Designing a nanobody against the Gordonia ribonuclease P protein component

The target is the protein component of ribonuclease P from Gordonia.

Target sequence: MNAQQTSRRLVRGDFGRTIKSGARVGSRDLTIHFLRVGSAWPDAAGVRKDVALVGGPWFGLIVSKAVGNSVVRHTVARRLRAAFAYLCDSVDLGETYVVIRARPSAATASSLELGKQLVQALKKMESR

Starting nanobody, numbered sequentially: QVQLVESGGGVVQAGGSLRLSCAASGSGVYILRMAWYRQAPGNVRRLVAAIGLVSGRTNYEDSVRGRFTISRDNAENTVSLQMNSLKPEDTAIYYCNVVYFSDQEDGPTDSWGQGTQVTVSS

Modelled complex:
């Protein structure tokens, strides 16, 4: 499968701000954080100097050692990246930072299960 | 895996209409997108129209915009391509494509139909 969109590539983002200040959606195996980038960024006094020039969404993953060993963590990360890369086109996220945290239970979740959870989370964000 | 059932091809005179249909089924899958591609002799397979089953968004190749309409049938995993104002250059084999999550693959994957011939005579 070729890369369907380049604007969705994983970039260094503000993981901390997204987790701390973003909207939060939970599922069985994932916690997902969304932080919309406004015209004034990072706050009302901001100038948007710390936002990439390519419009969002900007995507990051947190797959900690609680999920498993290196092999397990790489597998979970790969599944989540593949799913998110496709789903960015299915849902209009706009200029939004998205951080996906895998819960330990993600170690035993299939790509289908993770994909469904992502679909539902992204739909909730879109409707807000 | 996903099973695809295509129908609706045939021969029609220029200016006529045809309706293609593609039904996708299978267990352990979650269908994300269905699309029609076409391939004329000596050419590569190219996208004609797609519809996202999560968002409902449609996408069309420029040469068919305004003439072709892709739609889904209710809540089913079936899509149709209504082709109006057909031209000889629309002559091609039309293939259904489906993108889905599967419990057998790591990440989204796709499957193709067998193809159906559309021939537009002048």
């Amino acid at each position: 499968m070729n890369a369907q969109q380049t604007s969705r590539r994983l970039v260094r983002g503000d993981f901390g701000r997204t987790i701390k200040s973003g909207a939060r959606v939970g599922s069985r195996d994932l916690t997902i954080h969304f932080l919309r980038v406004g015209s004034a960024w990072p706050d009302a006094a901001g100038v948007r100097k710390d936002v990439a020039l390519v419009g969002g969404p900007w995507f990051g993953l947190i797959v900690s050692k609680a999920v498993g060993n290196s092999v397990v963590r790489h597998t979970v990360a790969r599944r989540l990246r593949a799913a998110f890369a496709y789903l960015c086109d299915s849902v209009d996220l706009g200029e939004t930072y998205v951080v996906i945290r895998a819960r330990p239970s993600a170690a035993t979740a299939s790509s289908l299960e993770l994909g469904k959870q992502l679909v539902q989370a992204l739909k909730k964000m879109e409707s807000r | 895996q996903v099973q695809l059932v295509e129908s609706g091809g045939g021969v029609v005179q220029a200016g006529g209409s045809l309706r293609l249909s593609c039904a996708a089924s299978g267990s352990g899958v979650y269908i994300l997108r269905m699309a029609w591609y076409r391939q004329a002799p000596g050419n590569v397979r190219r996208l004609v129209a797609a519809i996202g089953l999560v968002s409902g968004r449609t996408n069309y190749e420029d040469s068919v915009r305004g003439r072709f309409t892709i739609s889904r049938d209710n809540a089913e995993n079936t899509v149709s391509l209504q082709m109006n104002s057909l031209k000889p250059e629309d002559t091609a084999i039309y293939y259904c494509n489906v993108v889905y999550f599967s419990d057998q693959e790591d990440g989204p994957t796709d499957s193709w139909g067998q193809g159906t011939q559309v021939t537009v005579s002048s």

Every structure and binding effect described here is a computational prediction, not a measurement.

1. Problem: Is the nanobody a stronger or weaker candidate with V to Y at position 99, D to S at 106 and P to I at 108? Solution: Much weaker, the prediction says. All three sit in CDR3. Originally, V99 rests on the target's Y86, P108 on its A82, A83 and Y86, and D106 forms salt bridges with its R78 and R79. The variant has no reliable placement. Lost charge pairing or crowding around Y86 could be responsible, but these cannot be separated.

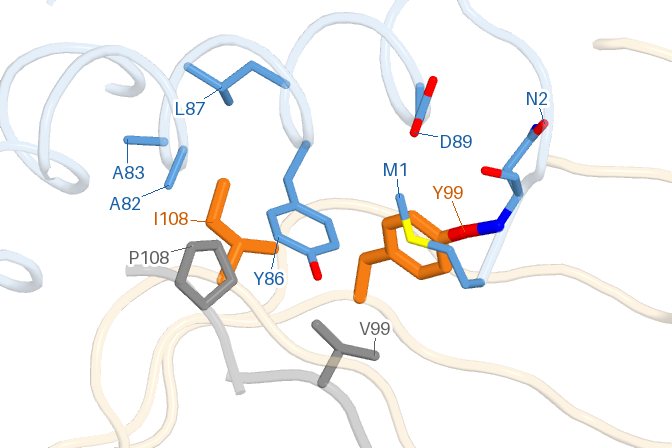
Mutations P to I at 108 and V to Y at 99, with old side chains gray, new ones orange and target residues, including A82, A83 and Y86, blue. Only one of the repeated predictions is pictured each time, with dashes for its possible hydrogen bonds; the text goes by what most predictions agree on, which may be fewer bonds.

2. Problem: If D becomes G at position 103, does binding suffer? Solution: Yes, predicted binding suffers badly. The binder's D103, in CDR3, lies against the target's L112, whereas the glycine variant finds no dependable pose. Glycine removes the side chain and frees the backbone, which may unsettle the loop.

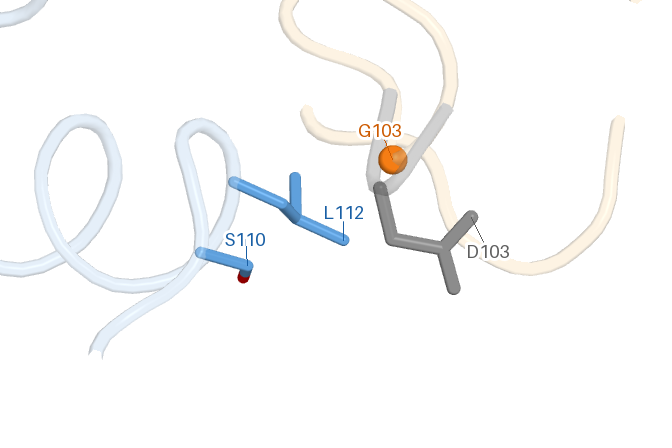
D to G at 103, with target residues S110 and L112.

3. Problem: What is the binding consequence of Y to G at position 30? Solution: Sharply reduced binding is predicted. In CDR1, Y30 leans on the target's K116 and V119. Without its ring, the complex cannot be modelled confidently. An aromatic face suits both valine and the hydrocarbon stem of lysine, so this cover probably matters.

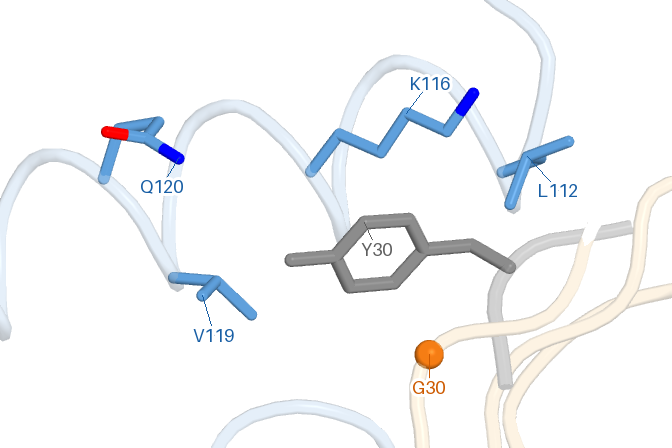
Y to G at 30, with target residues L112, K116, V119 and Q120.

4. Problem: Is R to I at position 33 a gain or a loss for binding? Solution: A predicted loss. The binder's R33, in CDR1, lies against the target's Y86, while isoleucine only grazes Y86, D89 and S90. The binder's V54 and S55 gain contacts with S90, but its D106 stops packing against the target's R79. Arginine's longer reach seems to serve Y86 better.

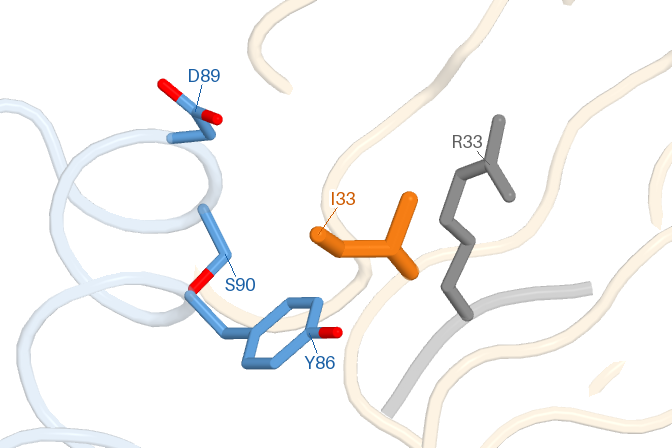
R to I at 33, with target residues Y86, D89 and S90.

5. Problem: Is the interaction likely to be reinforced by L to G at position 32? Solution: No, it is predicted to be severely undermined. The binder's L32, also in CDR1, sits against the target's Y86, and glycine leaves no trustworthy pose. Removing leucine plausibly opens a gap in the hydrophobic contact.

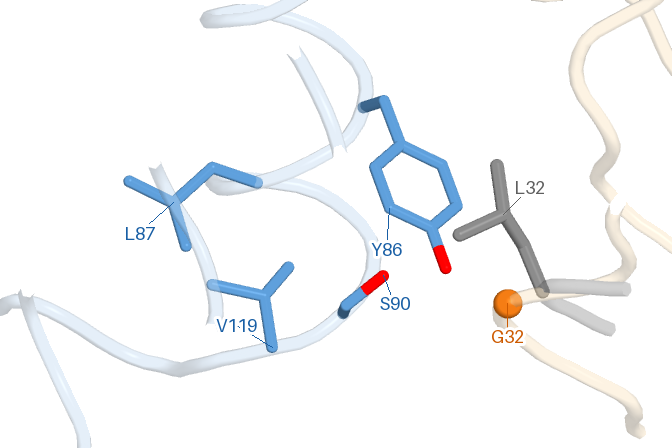
L to G at 32, with target residues Y86, L87, S90 and V119.

6. Problem: Do V to Y at position 99, F to W at 101 and G to L at 107 make a stronger or weaker candidate? Solution: A far weaker one, by prediction. Beforehand, V99 meets the target's Y86, F101 nestles among its A83, L87, L112 and G115, and the backbone of G107 hydrogen-bonds to its S111. Afterwards, the placement is uncertain. All three residues grow, suggesting crowding, though none can be blamed individually.

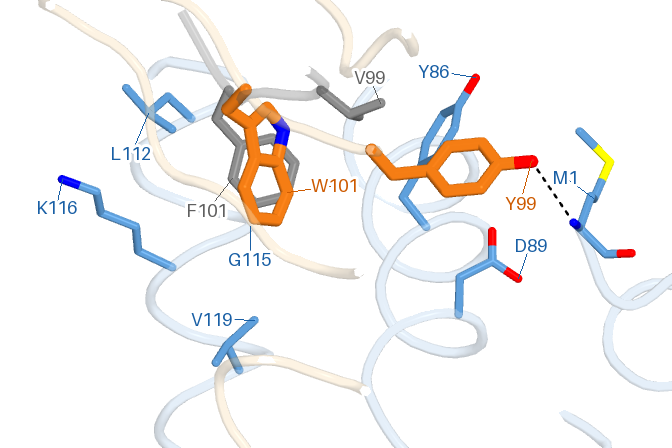
F to W at 101 and V to Y at 99, with target residues including Y86, L112, G115 and V119.

7. Problem: Does binding suffer with S to P at position 102? Solution: Yes, in the model it does. This CDR3 serine brushes the target's S111 and L112, and proline brushes only L112. The binder's F101 loses the target's L87 and its D103 loses L112, although its L32 gains L87 and its D106 gains S111. Proline's rigid backbone may shift its neighbours.

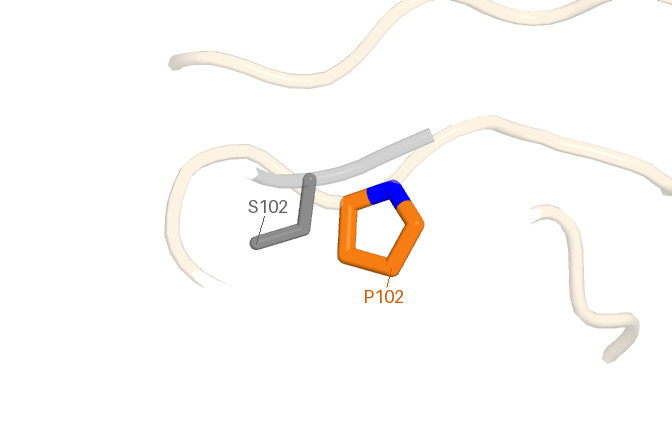
S to P at 102, with no target residue close enough to be drawn.

8. Problem: What does T to V at position 109 do to binding? Solution: Predicted binding is essentially unaltered. Neither residue holds a steady contact with the target, which probably explains why exchanging a hydroxyl for a methyl matters little at this CDR3 position.

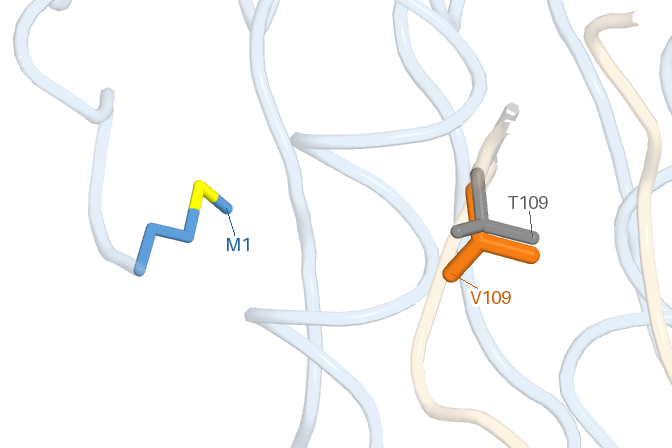
T to V at 109, with target residue M1.

9. Problem: Are F to Y at position 101, D to E at 106 and P to Q at 108 together a gain or a loss? Solution: A large predicted loss. The original residues meet, respectively, the target's hydrophobic patch, its arginine pair and its helix surface around A82. The variant has no convincing pose. Glutamate keeps the charge, but the other two mutations bring polar groups to largely nonpolar contacts. Their separate effects are unresolved here.

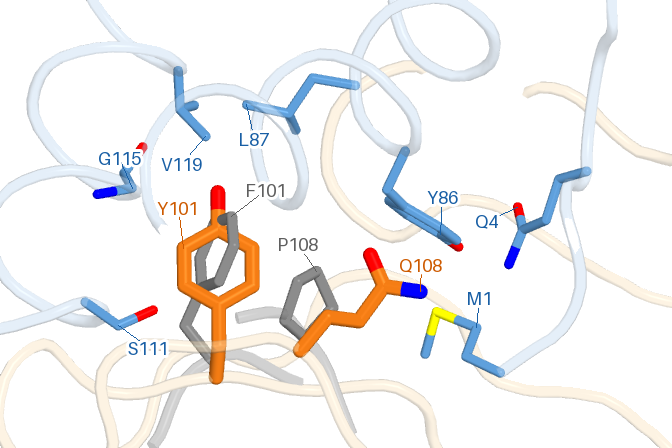
F to Y at 101 and P to Q at 108, laid onto the earlier design's pose, with target residues including Y86, L87, S111 and G115.

10. Problem: Does R to T at position 57 reinforce the interaction? Solution: No, the prediction leaves it about as it is. In CDR2, R57 only skims the target's S90 and V91, and threonine makes no lasting contact. There seems little to lose at this edge.

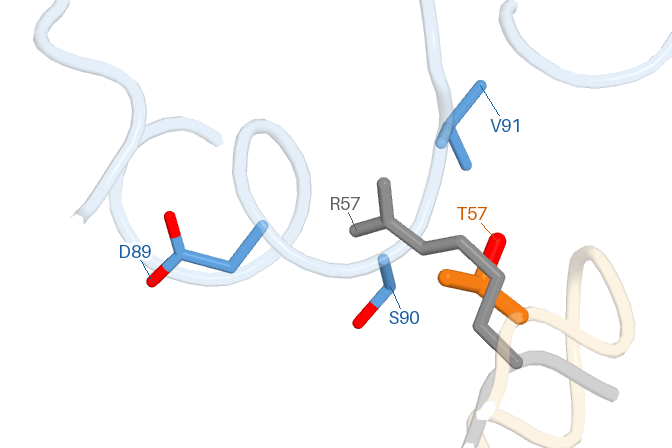
R to T at 57, with target residues D89, S90 and V91.

11. Problem: Does L to F at position 32 give a stronger or weaker candidate? Solution: A stronger one, according to the prediction. Leucine packs against the target's Y86, while phenylalanine reaches both Y86 and L87. The broader hydrophobic contact apparently outweighs a loosening of the binder's D103 from the target's L112. This becomes the best design so far, and F32 is carried forward.

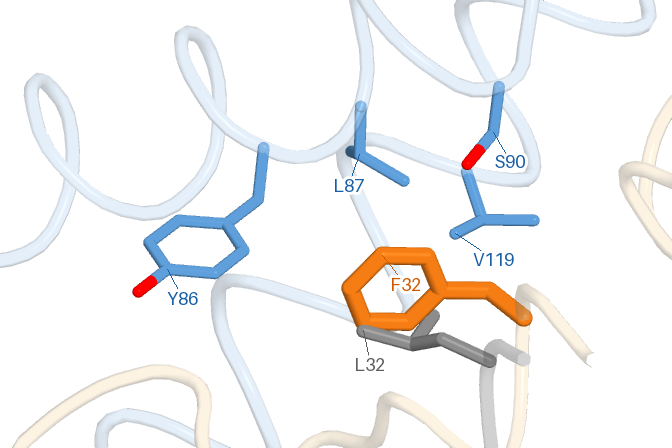
L to F at 32, with target residues Y86, L87, S90 and V119.

12. Problem: If F becomes Y at position 101 alone, does binding suffer? Solution: Yes, it is expected to suffer greatly. The binder's F101 fits among the target's A83, L87, L112 and G115, yet one added hydroxyl leaves no credible pose. The site probably lacks room or a hydrogen-bond partner for it. This mutation might also be enough to explain design 9.

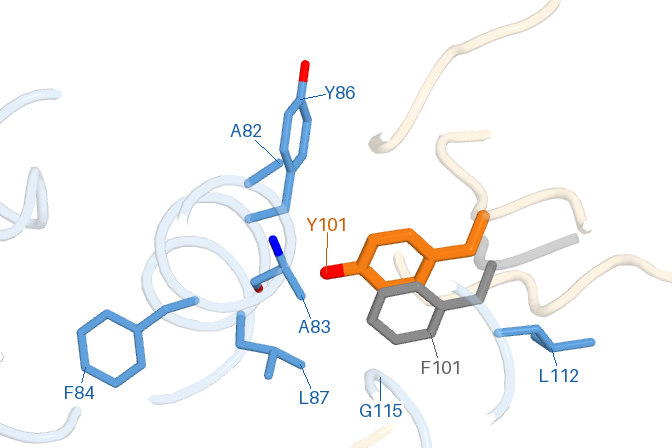
F to Y at 101, with target residues including A83, L87, L112 and G115.

13. Problem: What follows from S to Y at position 55, S to R at 102 and D to A at 103? Solution: Reduced predicted binding. In CDR2, S55 hydrogen-bonds to the backbone of the target's S90. Tyrosine instead bonds to the backbone of L122 and lies against V91, L122 and E126. The binder's positions 102 and 103 previously just graze the target's L112, whereas R102 forms a backbone hydrogen bond with it and A103 packs against it. These added contacts do not explain the decline.

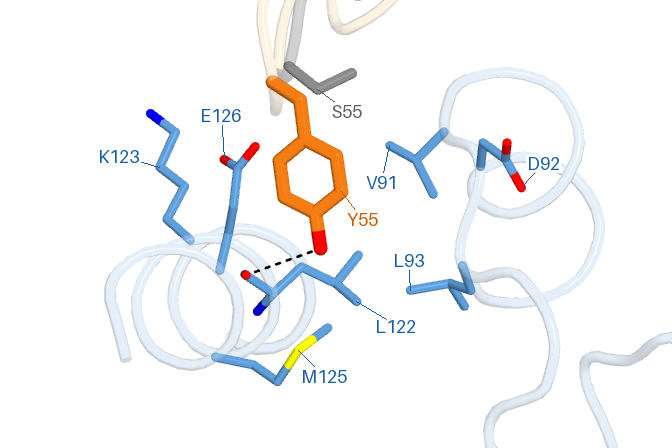
S to Y at 55, with target residues including V91, L122 and E126.

14. Problem: Are F to I at position 32, S to N at 55 and R to Q at 57 a gain or a loss? Solution: Seemingly neither, as predicted binding hardly moves. I32 keeps the target's Y86 and L87 and adds a backbone hydrogen bond to its S90. N55 gives up serine's bond to S90. Q57 retains the contact R57 now makes with the target's D92 and bonds to that residue's backbone. The changes may cancel, and the F32 design remains the best so far.

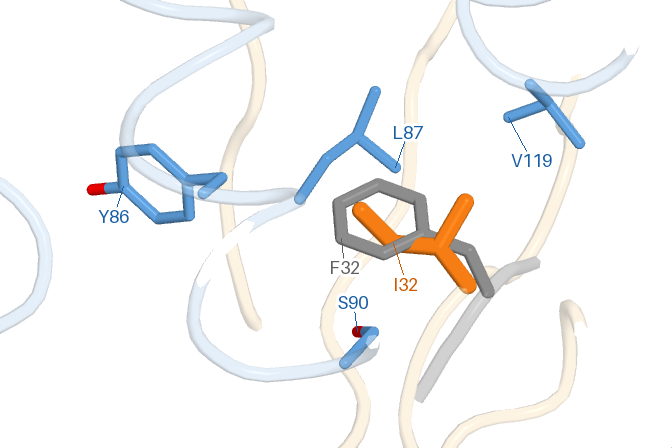
F to I at 32, with target residues Y86, L87, S90 and V119.

15. Problem: Is the interaction reinforced by F to L at position 32, D to A at 103 and T to V at 109? Solution: No, it is heavily undermined in the prediction. Where F32 covers the target's Y86 and L87, leucine merely brushes L87 and V119. A103 sits closer against the target's L112, and V109 still makes no steady contact. Lost Y86 packing may contribute. Designs 2 and 13 also lose D103 and fare worse, but alanine is never tested alone.

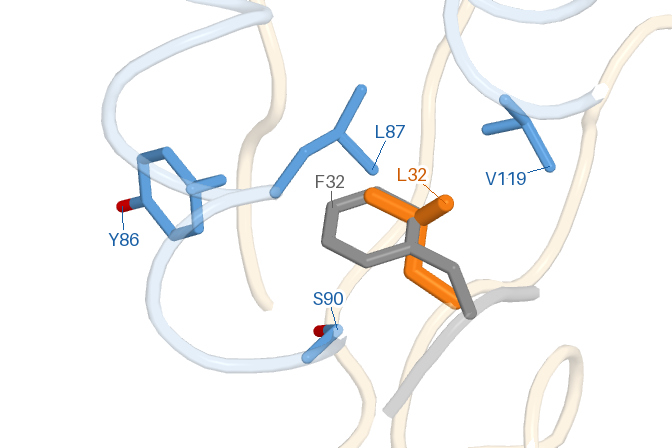
F to L at 32, with target residues Y86, L87, S90 and V119.

16. Problem: Do F to L at position 32, G to N at 52 and E to G at 105 make a stronger or weaker candidate? Solution: Stronger, the model indicates. L32 gives up the target's L87 but keeps Y86. In CDR2, G52 scarcely reaches the target's S90, whereas asparagine rests against it and hydrogen-bonds to it. Position 105, in CDR3, makes only glancing contacts either way. The binder's S102 gains a backbone hydrogen bond with the target's L112, and its D106 gains packing against R78. Its S55 loses the bond to S90, and its R57 leaves the target's D92. The N52 bond is a plausible contributor, though it is not isolated. All three mutations are kept.

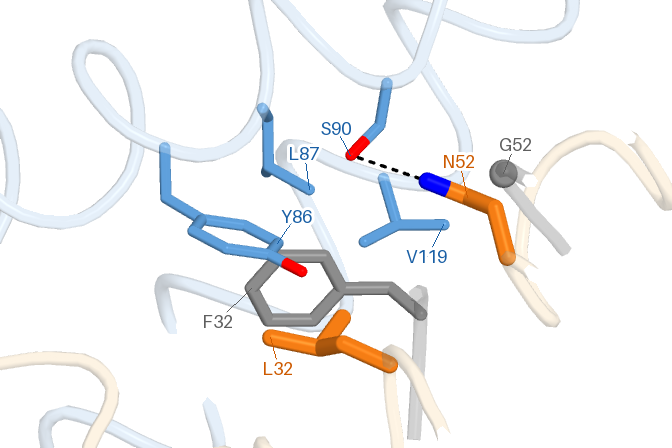
F to L at 32 and G to N at 52, with target residues Y86, L87, S90 and V119.

Design 16 is the best overall, with a confidently modelled interface and much better predicted binding than the start. Since position 32 returns to leucine, it differs from the start only by N52 and G105.

Final sequence: QVQLVESGGGVVQAGGSLRLSCAASGSGVYILRMAWYRQAPGNVRRLVAAINLVSGRTNYEDSVRGRFTISRDNAENTVSLQMNSLKPEDTAIYYCNVVYFSDQGDGPTDSWGQGTQVTVSS

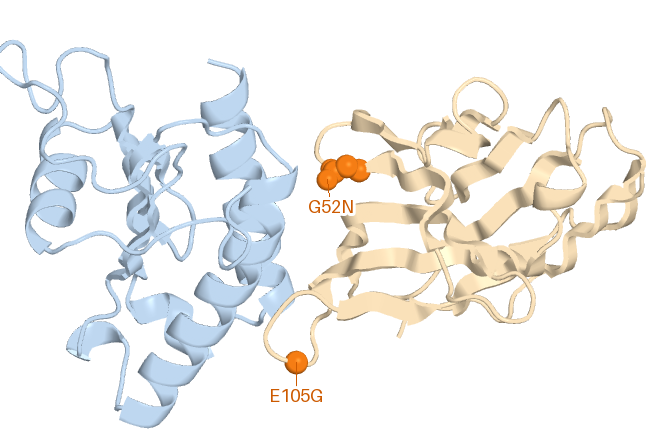
The whole final complex, with the target pale blue, the binder pale orange and side chains that differ from the start as orange spheres.

The predictions favor a binder that covers the target's hydrophobic helix surfaces and pairs with the polar groups around them. Phenylalanine at binder position 101 suits the target's A83, L87, L112 and G115. The target's Y86 is best served by a substantial hydrophobic residue at binder position 32 and arginine at 33, alongside V99 and P108. The binder's Y30 covers the target's K116 and V119, with its V54 nearby.

Around this core, the favored design keeps D106 opposite the target's R78 and R79, D103 beside its L112, and backbone hydrogen bonds from G107 and S102 to its S111 and L112. It also offers asparagine at 52 to the target's S90, together with glycine at 105. Binder positions 57 and 109 tolerate the changes tested singly. The predictions discourage glycine at 30, 32 or 103, isoleucine at 33, tyrosine at 101, proline at 102, and enlarging several CDR3 contact residues at once.